# Nanobody substitutions against RNA 2',3'-cyclic phosphodiesterase

Target, RNA 2',3'-cyclic phosphodiesterase: MRCFIAVDIPERVKKEVMRATERARRSHRDLKWVEEENLHITLKFLGEVEKEKIEKVKRVLDMITRAEAPFNLTTSDFGTFPKRGALRVFWLGIEGDLEEIKRLQERIDRELLKIGFDKEDREFTPHLTLARAKRYSRERVSLEDLDLDSVSGRSFRINEVILYESILRPEGPLYRKISVFKLRGR

Starting nanobody, numbered sequentially along the chain: QVQLQESGGGLVQAGDSLRLSCTTSGSTFSTLIFGWFRQAPGEEREFGASIKRSGGTDYADSVKGRFTISRDNAKNTVYLQMNSLKAEDTAVYYCAADDVPFYVDGDDYYYWGQGTQVTVSS

Here is the predicted structure of the unmutated complex.
């Protein structure tokens, strides 16, 4: 099964993000928009994971989360990749307890290396993916074209790490929680 | 922009091997991640294999143990070695690449080649 490790966004923050992007979502249906229920912050993508290895992943996450305390995050500014010109990825930046989430991500990456997962070769930058450009779209959309309300400065607490299954469907991905791990450190 | 060109497809017999190649231009090869996808007539495009910049690989269950993805940074080329081919492996094979600096969903690649046909006859 194809899996990833993430932290969730509280429902109230998801609703605020949806309101802030509502007009852009209506105006730019040629983008692949992330649905409200699928909004999350990815810590590590695992790719295809065999059933035996899933149990090893669960034990690693249980060990890590027992030692890590809950922390607070805050929404920041919208951004795109590339920074200028036609966007390929549209996202919401994350601030707050950045050292805590970075330490959590680094520990997950390091411990999973020990059980046969590749080390992440991209720098970790916490963010909330909102949309991607479609491969065949001729429409060139930049950040300035998006009619957005501000949603920066919304604070929320992270209490859990989630192991997700990603199920690809024609209408978009379905994310199913395999396991939830509470942050229990001090 | 990155451009991808597949080659090495053709008609083969069941049980045969083929090696597909994907050459890149227009960007620094070493900063890209790559995947191979395939699409049989009337079906949706399906993940086959991927390779990270570090050389780490991932495979769909349907090809695991038979297919091998590799990269040669000196030749700016990604390969798909396909062994023990079956009639079910008949498809157009697409090379894909991405250079996004952070995580997005792992099968969502931005750059795609035109594809190369592989036909496996019994």
């Amino acid at each position: 099964m194809r899996c990833f490790i993430a932290v969730d966004i509280p429902e109230r923050v998801k609703k605020e993000v949806m309101r802030a992007t509502e007009r852009a979502r209506r105006s730019h249906r040629d983008l692949k928009w992330v649905e409200e229920e699928n909004l999350h912050i990815t810590l590590k993508f695992l790719g295809e994971v065999e059933k035996e290895k899933i149990e090893k992943v669960k034990r690693v996450l249980d060990m890590i989360t027992r030692a890590e305390a809950p922390f607070n995050l805050t929404t920041s500014d919208f951004g795109t990749f590339p920074k200028r010109g036609a966007l390929r990825v549209f996202w919401l930046g994350i601030e707050g307890d950045l050292e805590e989430i970075k330490r959590l991500q680094e520990r997950i990456d390091r411990e999973l290396l020990k059980i046969g997962f590749d080390k992440e070769d991209r720098e970790f930058t916490p963010h909330l993916t909102l949309a991607r450009a479609k491969r065949y779209s001729r429409e060139r959309v930049s950040l300035e074209d998006l009619d957005l309300d501000s949603v920066s400065g919304r604070s929320f607490r992270i209490n859990e790490v989630i192991l997700y299954e990603s199920i690809l469907r024609p209408e978009g991905p379905l994310y199913r929680k395999i396991s939830v791990f509470k942050l229990r450190g001090r | 922009q990155v451009q991808l060109q597949e080659s090495g497809g053709g008609l083969v017999q069941a049980g045969d091997s083929l090696r597909l190649s994907c050459t890149t231009s227009g960007s620094t090869f070493s900063t890209l991640i790559f995947g191979w996808f395939r699409q049989a007539p009337g079906e949706e495009r399906e993940f086959g294999a991927s390779i990270k910049r570090s050389g780490g690989t991932d495979y769909a269950d349907s090809v695991k143990g038979r297919f091998t993805i590799s990269r040669d940074n000196a030749k700016n080329t990604v390969y798909l070695q396909m062994n023990s081919l079956k009639a079910e492996d008949t498809a157009v094979y697409y090379c894909a690449a991405d250079d996004v600096p952070f995580y997005v969903d792992g099968d969502d690649y931005y750059y795609w080649g035109q594809g190369t046909q592989v036909t496996v006859s019994s």

All structures and changes in binding described here are computational predictions, and none has been checked by measurement.

## F102T and Y103M

What happens when neighboring aromatic residues in the binder's CDR3 become threonine and methionine?

Prediction: Computed binding goes down relative to the starting design. Binder F102 originally rests against target V89, W91 and H127, while binder Y103 lies against target T42. The variant has no reliable modelled pose, so its contacts are unknown. Threonine may be too small and polar to replace the phenyl ring, but the paired substitutions cannot be judged separately.

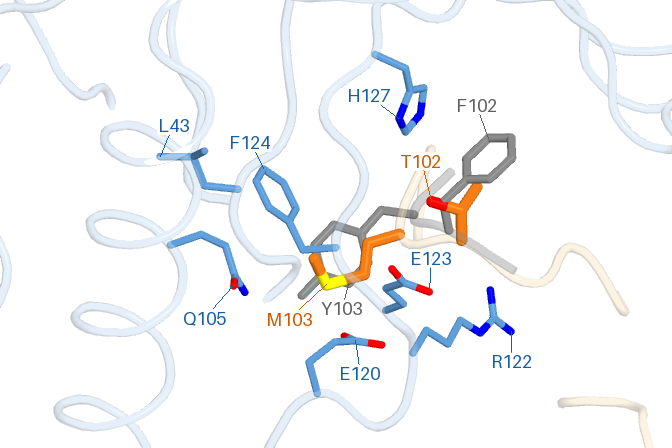
F102T and Y103M near target residues including L43, F124 and H127, with old side chains gray, new ones orange and target residues blue. Dashes in these pictures mark polar contacts in a single prediction; the description keeps to bonds found in a majority of the models.

## D58G

How does the binder respond when a CDR2 aspartate becomes glycine?

Prediction: D58G is expected to hurt binding, and the starting design remains the running best. Binder D58 forms a salt bridge with target R2, sits against G47 and E48, and hydrogen bonds to the E48 backbone. The variant cannot be placed with confidence, but glycine has no side chain to supply these interactions, which suggests that the carboxylate is a useful anchor.

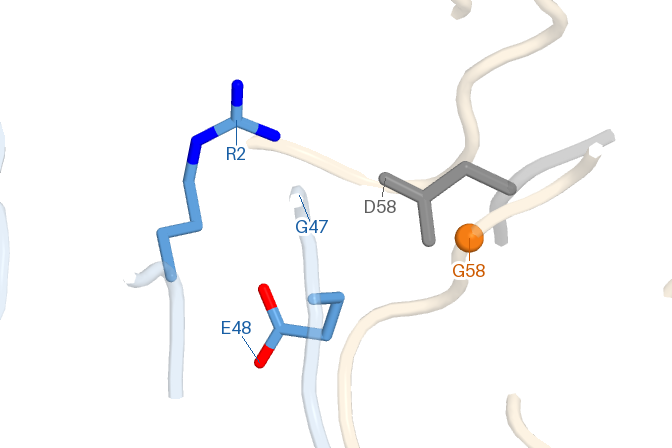
D58G with target R2, G47 and E48.

## G56Q and Y111K

What follows from placing glutamine in CDR2 and lysine in CDR3?

Prediction: This variant is far inferior to the running best by the score. Binder G56 only grazes target D118, whereas binder Y111 both lies against target R88 and hydrogen bonds to it. Lysine would replace that ring with a positive charge near an arginine, a plausible source of repulsion. However, the new pose is uncertain, and G56Q may share responsibility.

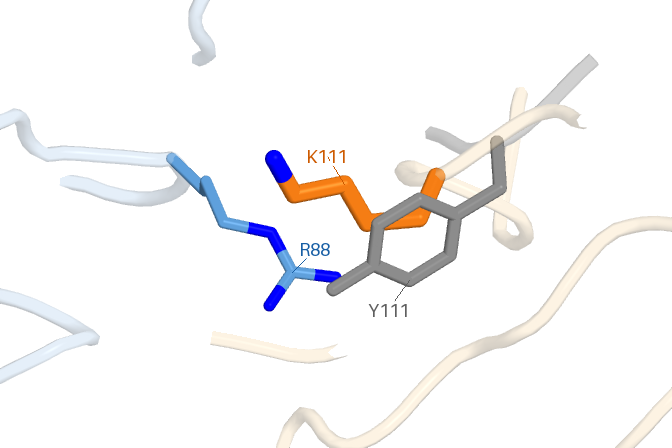
Y111K with target R88.

## G56Y and Y110D

How does the design fare with tyrosine at CDR2 position 56 and aspartate at CDR3 position 110?

Prediction: The pair is predicted to diminish binding. Binder Y110 lies against target R88 and A133. Aspartate could complement the arginine's charge, but it gives up the broad ring surface, while G56Y adds bulk where glycine just reaches target D118. No dependable pose emerges to distinguish these possible costs.

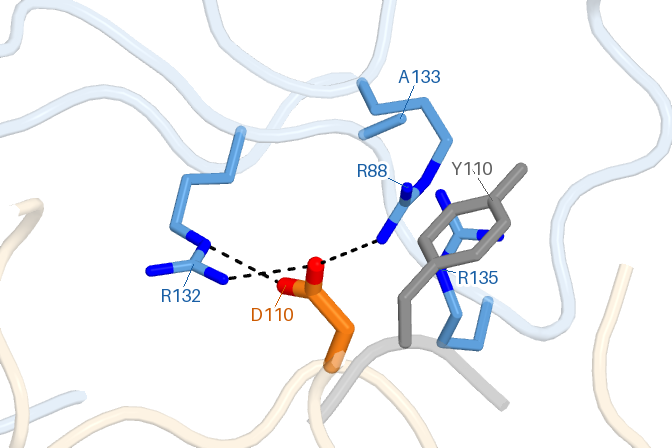
Y110D with target R88, R132, A133 and R135.

## G56P and D58N

What do proline and asparagine do together in the binder's CDR2?

Prediction: Computed binding falls below that of the running best. Asparagine keeps roughly the shape of binder D58 but lacks the charge for its salt bridge to target R2. Proline restricts the backbone at position 56, near target D118. Either could be costly, and the variant's placement is too uncertain to tell.

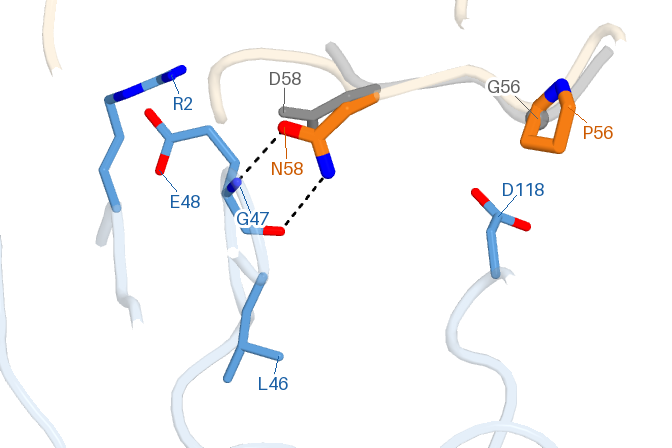
G56P and D58N with target R2, G47, E48 and D118.

## Y59F and G106Y

What is the effect of removing a hydroxyl in CDR2 and adding an aromatic ring in CDR3?

Prediction: These substitutions are expected to hurt binding. Binder Y59 only brushes target E48, and binder G106 has no persistent target contact, so the original contacts do not explain the result. Tyrosine might crowd the CDR3 loop, though there is no trustworthy new pose in which to check.

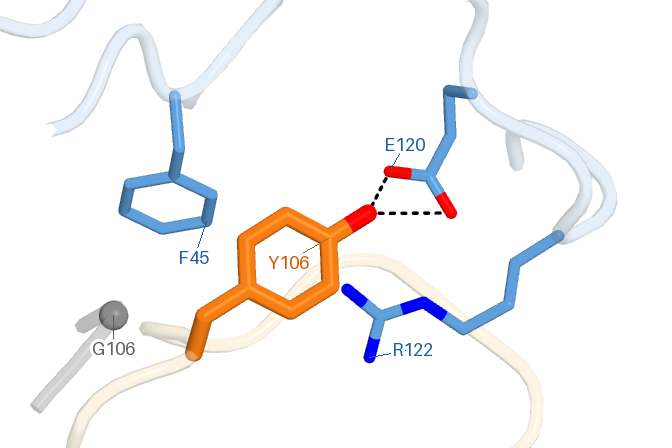
G106Y with target F45, E120 and R122.

## S54E and P101F

How does glutamate in CDR2 combine with phenylalanine in CDR3?

Prediction: The combination is inferior by the score. Binder S54 hydrogen bonds through its backbone to target D121, and binder P101 rests on target F81. Glutamate would bring a negative charge toward that aspartate, while phenylalanine would remove proline's constraint on the loop. Both explanations are tentative because the variant's pose is unresolved.

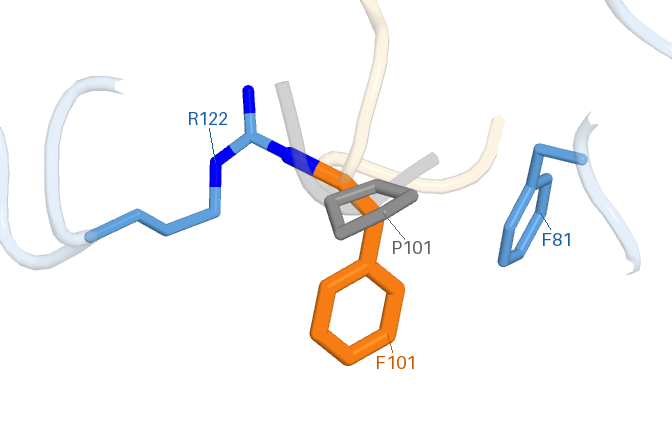
P101F with target F81 and R122.

## G56H

What happens when histidine alone replaces the CDR2 glycine at position 56?

Prediction: G56H is predicted to diminish binding, leaving the starting design as the running best. Glycine makes only glancing contact with target D118, and the histidine variant has no reliable pose. Every variant that replaces G56 ranks lower, although only this one isolates the position. The loop may need glycine's small size or backbone freedom.

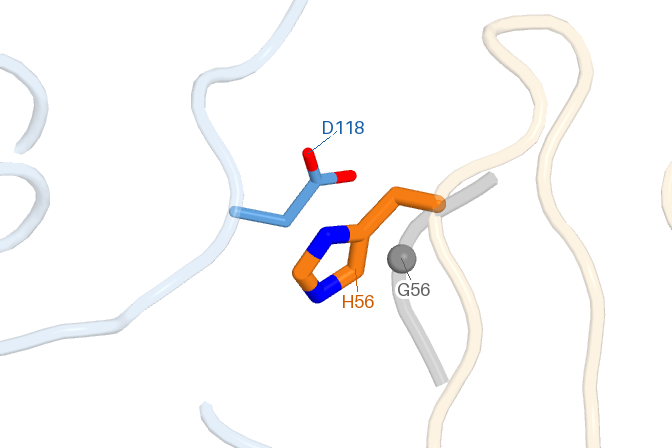
G56H with target D118.

## Y103I

How does the design fare with isoleucine in place of tyrosine at CDR3 position 103?

Prediction: Computed binding goes up, and Y103I is carried into the running best. Tyrosine lies against target T42. Isoleucine keeps that contact, reaches target E120 and F124, and forms a backbone-to-backbone hydrogen bond with E123.

Nearby, binder P101 also gains a backbone hydrogen bond with target E123, and binder D105 gains hydrogen bonds to target H40 and T42. The backbone bond from binder V100 to target R122 is lost. The compact, branched side chain seems to let CDR3 settle more closely between the target's strand and loop residues.

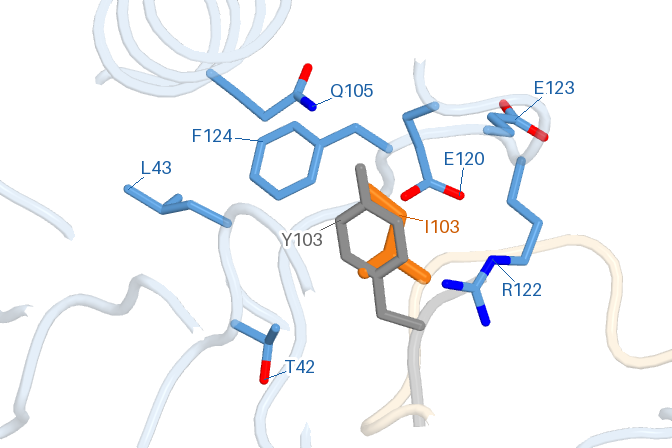
Y103I with target T42, L43, E120, E123 and F124.

## D107W and D108F

What follows when adjacent CDR3 aspartates become aromatic residues?

Prediction: The pair is expected to hurt binding relative to the Y103I design. In that running best, binder D107 forms a salt bridge with target R2. Binder D108 forms salt bridges with target K32 and R132, and its backbone also hydrogen bonds to R132.

In the variant, W107 lies against target R2 and F45, and F108 against R132, but those polar interactions disappear. This basic part of the target appears to favor complementary charge over added nonpolar surface, though neither substitution is tested alone.

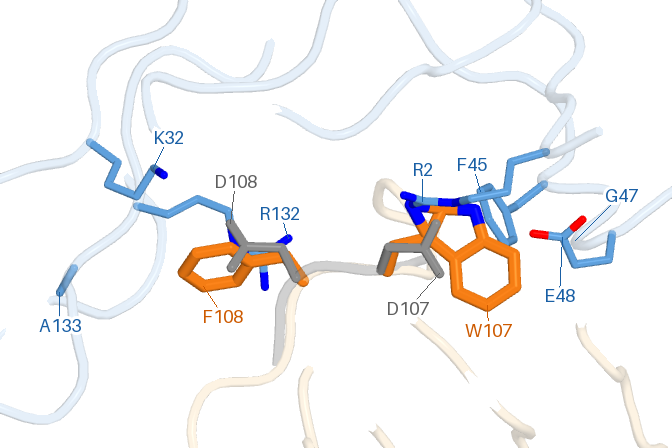
D107W and D108F with target R2, K32, F45 and R132.

## V100S and G106S

What does serine do at both positions 100 and 106 of CDR3?

Prediction: This variant is superior by the score, and both serines join I103 in the running best. Binder V100 rests against target F81 and V89, whereas S100 instead makes a backbone hydrogen bond to target R122. Binder G106 grazes target F45, whereas S106 sits against target P173.

Binder I103, V104 and D105 gain contacts with target K44, F45 and F4, respectively. In exchange, binder E44 leaves target P170, binder D98 loses its salt bridge to target R132, and binder P101 loses its bond to target E123. A better seating of the middle of CDR3 may outweigh these losses, but neither serine can take the credit individually.

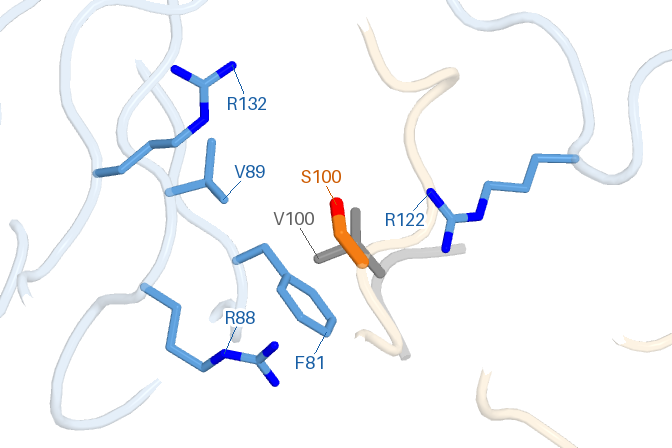
V100S with target F81, V89 and R122.

## R53P and S54L

How does the binder respond to proline and leucine at neighboring CDR2 positions?

Prediction: Together they are predicted to boost binding, and both enter the running best. Binder R53 has a salt bridge and hydrogen bonds with target D121, but also sits near the like charge of target R122. Binder S54 by now only brushes D121.

Neither P53 nor L54 keeps a consistent target contact, and binder D58 stops resting against target G47. The contacts therefore do not readily explain the gain. Relief of repulsion from R122 or a stiffer CDR2 loop could contribute.

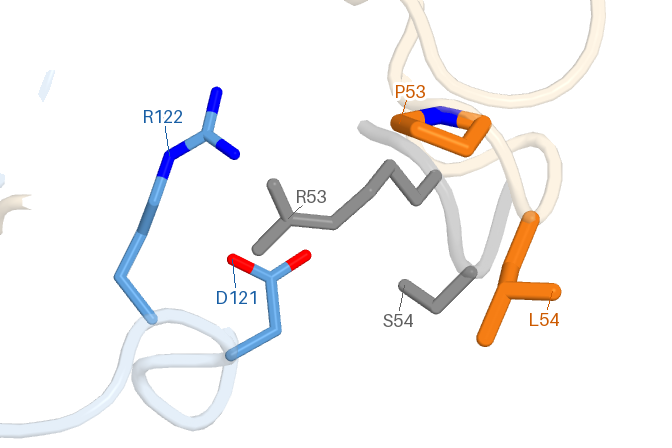
R53P and S54L with target D121 and R122.

## S100I and V104M

What happens with larger nonpolar side chains at CDR3 positions 100 and 104?

Prediction: Computed binding drops sharply from the running best. Binder S100 now only grazes target R122, while I100 hydrogen bonds to it through the backbone and rests against target F81 and V89. However, binder V104 sits against target F45, whereas M104 only skims T42, F45 and R122.

Binder I103 also loses contact with target L43, and binder D105 loses its contact with target F4 and its hydrogen bond to H40. The added bulk may unseat the middle of the loop, although the responsible substitution is not isolated.

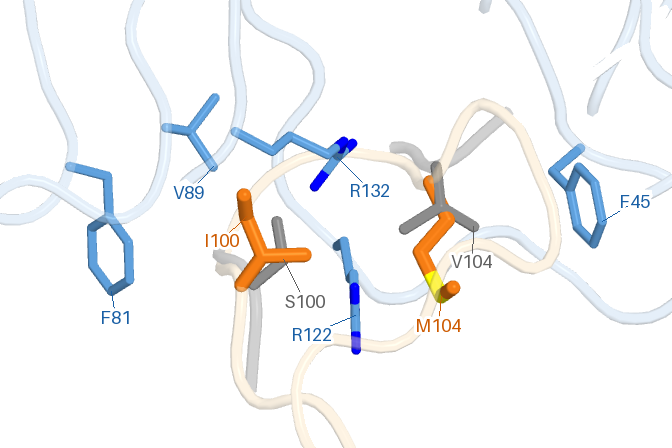
S100I and V104M with target F45, F81, V89 and R122.

## Y110F and Y111I

What is the effect of replacing adjacent CDR3 tyrosines with phenylalanine and isoleucine?

Prediction: The variant is far inferior to the running best by the score. Both binder tyrosines lie against target R88 and R135, and Y111 also hydrogen bonds to R88. F110 keeps R88 and exchanges R135 for A133, while I111 hardly reaches R88. Binder framework residue W112 gains contact with target R135 but loses its backbone hydrogen bond to Y136.

Tyrosine plausibly suits these arginines because it offers both a flat ring and a hydroxyl. That fits the earlier variants containing Y110D or Y111K, but each also carries another substitution.

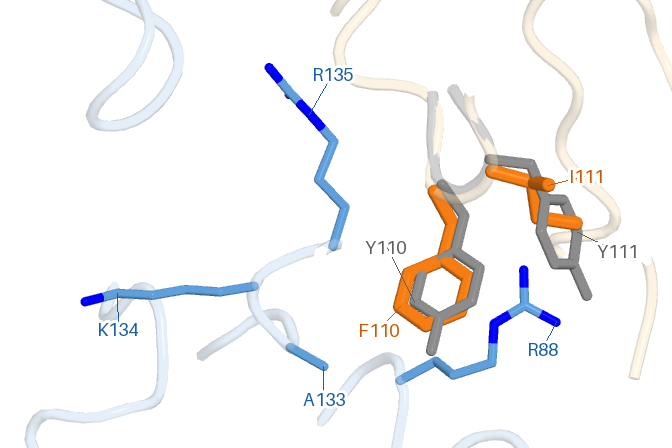
Y110F and Y111I with target R88, A133 and R135.

## F102Q

How does glutamine fare in place of phenylalanine at CDR3 position 102?

Prediction: F102Q is predicted to diminish binding greatly. In the running best, binder F102 nestles against target F81, W91 and H127. Glutamine still touches H127 and adds a hydrogen bond to it, but leaves F81 and W91. Binder I103 also loses target L43 and K44, and binder V104 loses target F45.

The phenyl ring appears both to fill an aromatic site and to position its neighbors, consistent with the earlier variant containing F102T.

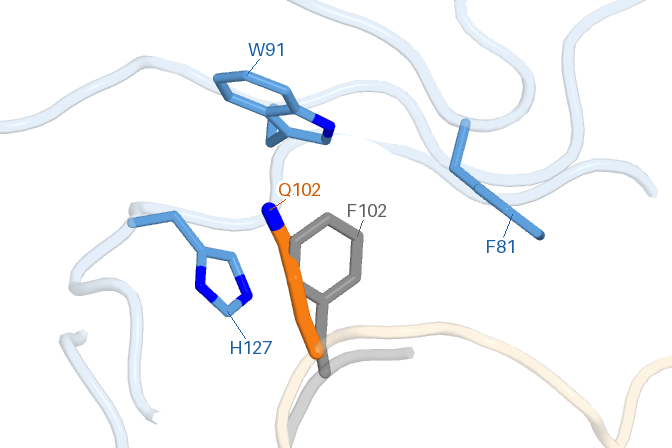
F102Q with target F81, W91 and H127.

## The final design

The overall best carries R53P, S54L, V100S, Y103I and G106S. It is far superior to the starting design by the score, and its interface is modelled with confidence.

Final sequence: QVQLQESGGGLVQAGDSLRLSCTTSGSTFSTLIFGWFRQAPGEEREFGASIKPLGGTDYADSVKGRFTISRDNAKNTVYLQMNSLKAEDTAVYYCAADDSPFIVDSDDYYYWGQGTQVTVSS

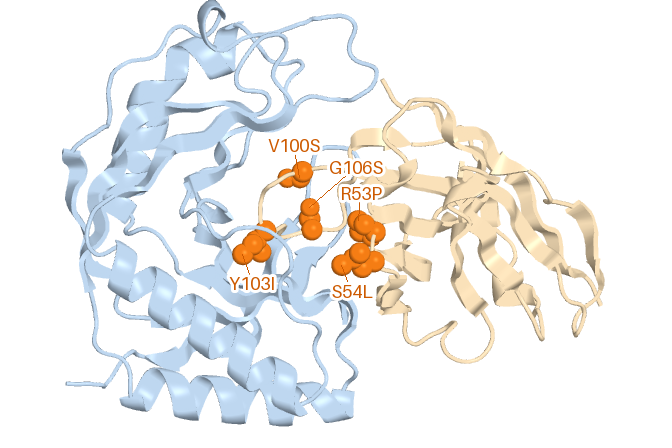
The final complex, with the target pale blue, the binder pale orange and side chains that differ from the start as orange spheres.

## What this target wants from a binder

The predictions favor an interface carried mainly by CDR3. Binder position 102 calls for an aromatic ring against target F81, W91 and H127, and position 103 for a compact, branched nonpolar side chain against target L43, K44, E120 and F124. Binder P101 and V104 flank them, meeting target F81 and F45. Serines at binder positions 100 and 106 are favored as a pair.

Acidic side chains suit the target's basic residues. Binder D58 and D107 pair with target R2, D99 with R88, D105 with R132, and D108 with K32. D105 also hydrogen bonds to target H40 and Y175, although neither it nor D99 is varied. Binder tyrosines at 110 and 111 cover target R88 and R135. In CDR2, P53 and L54 are favored together despite having no lasting target contact.

The clearest predicted liabilities are a polar replacement for binder F102, removal of the D58 side chain, and histidine in place of G56. Paired substitutions also argue against making 107 and 108 aromatic, enlarging 100 and 104 together, or replacing the tyrosines at 110 and 111.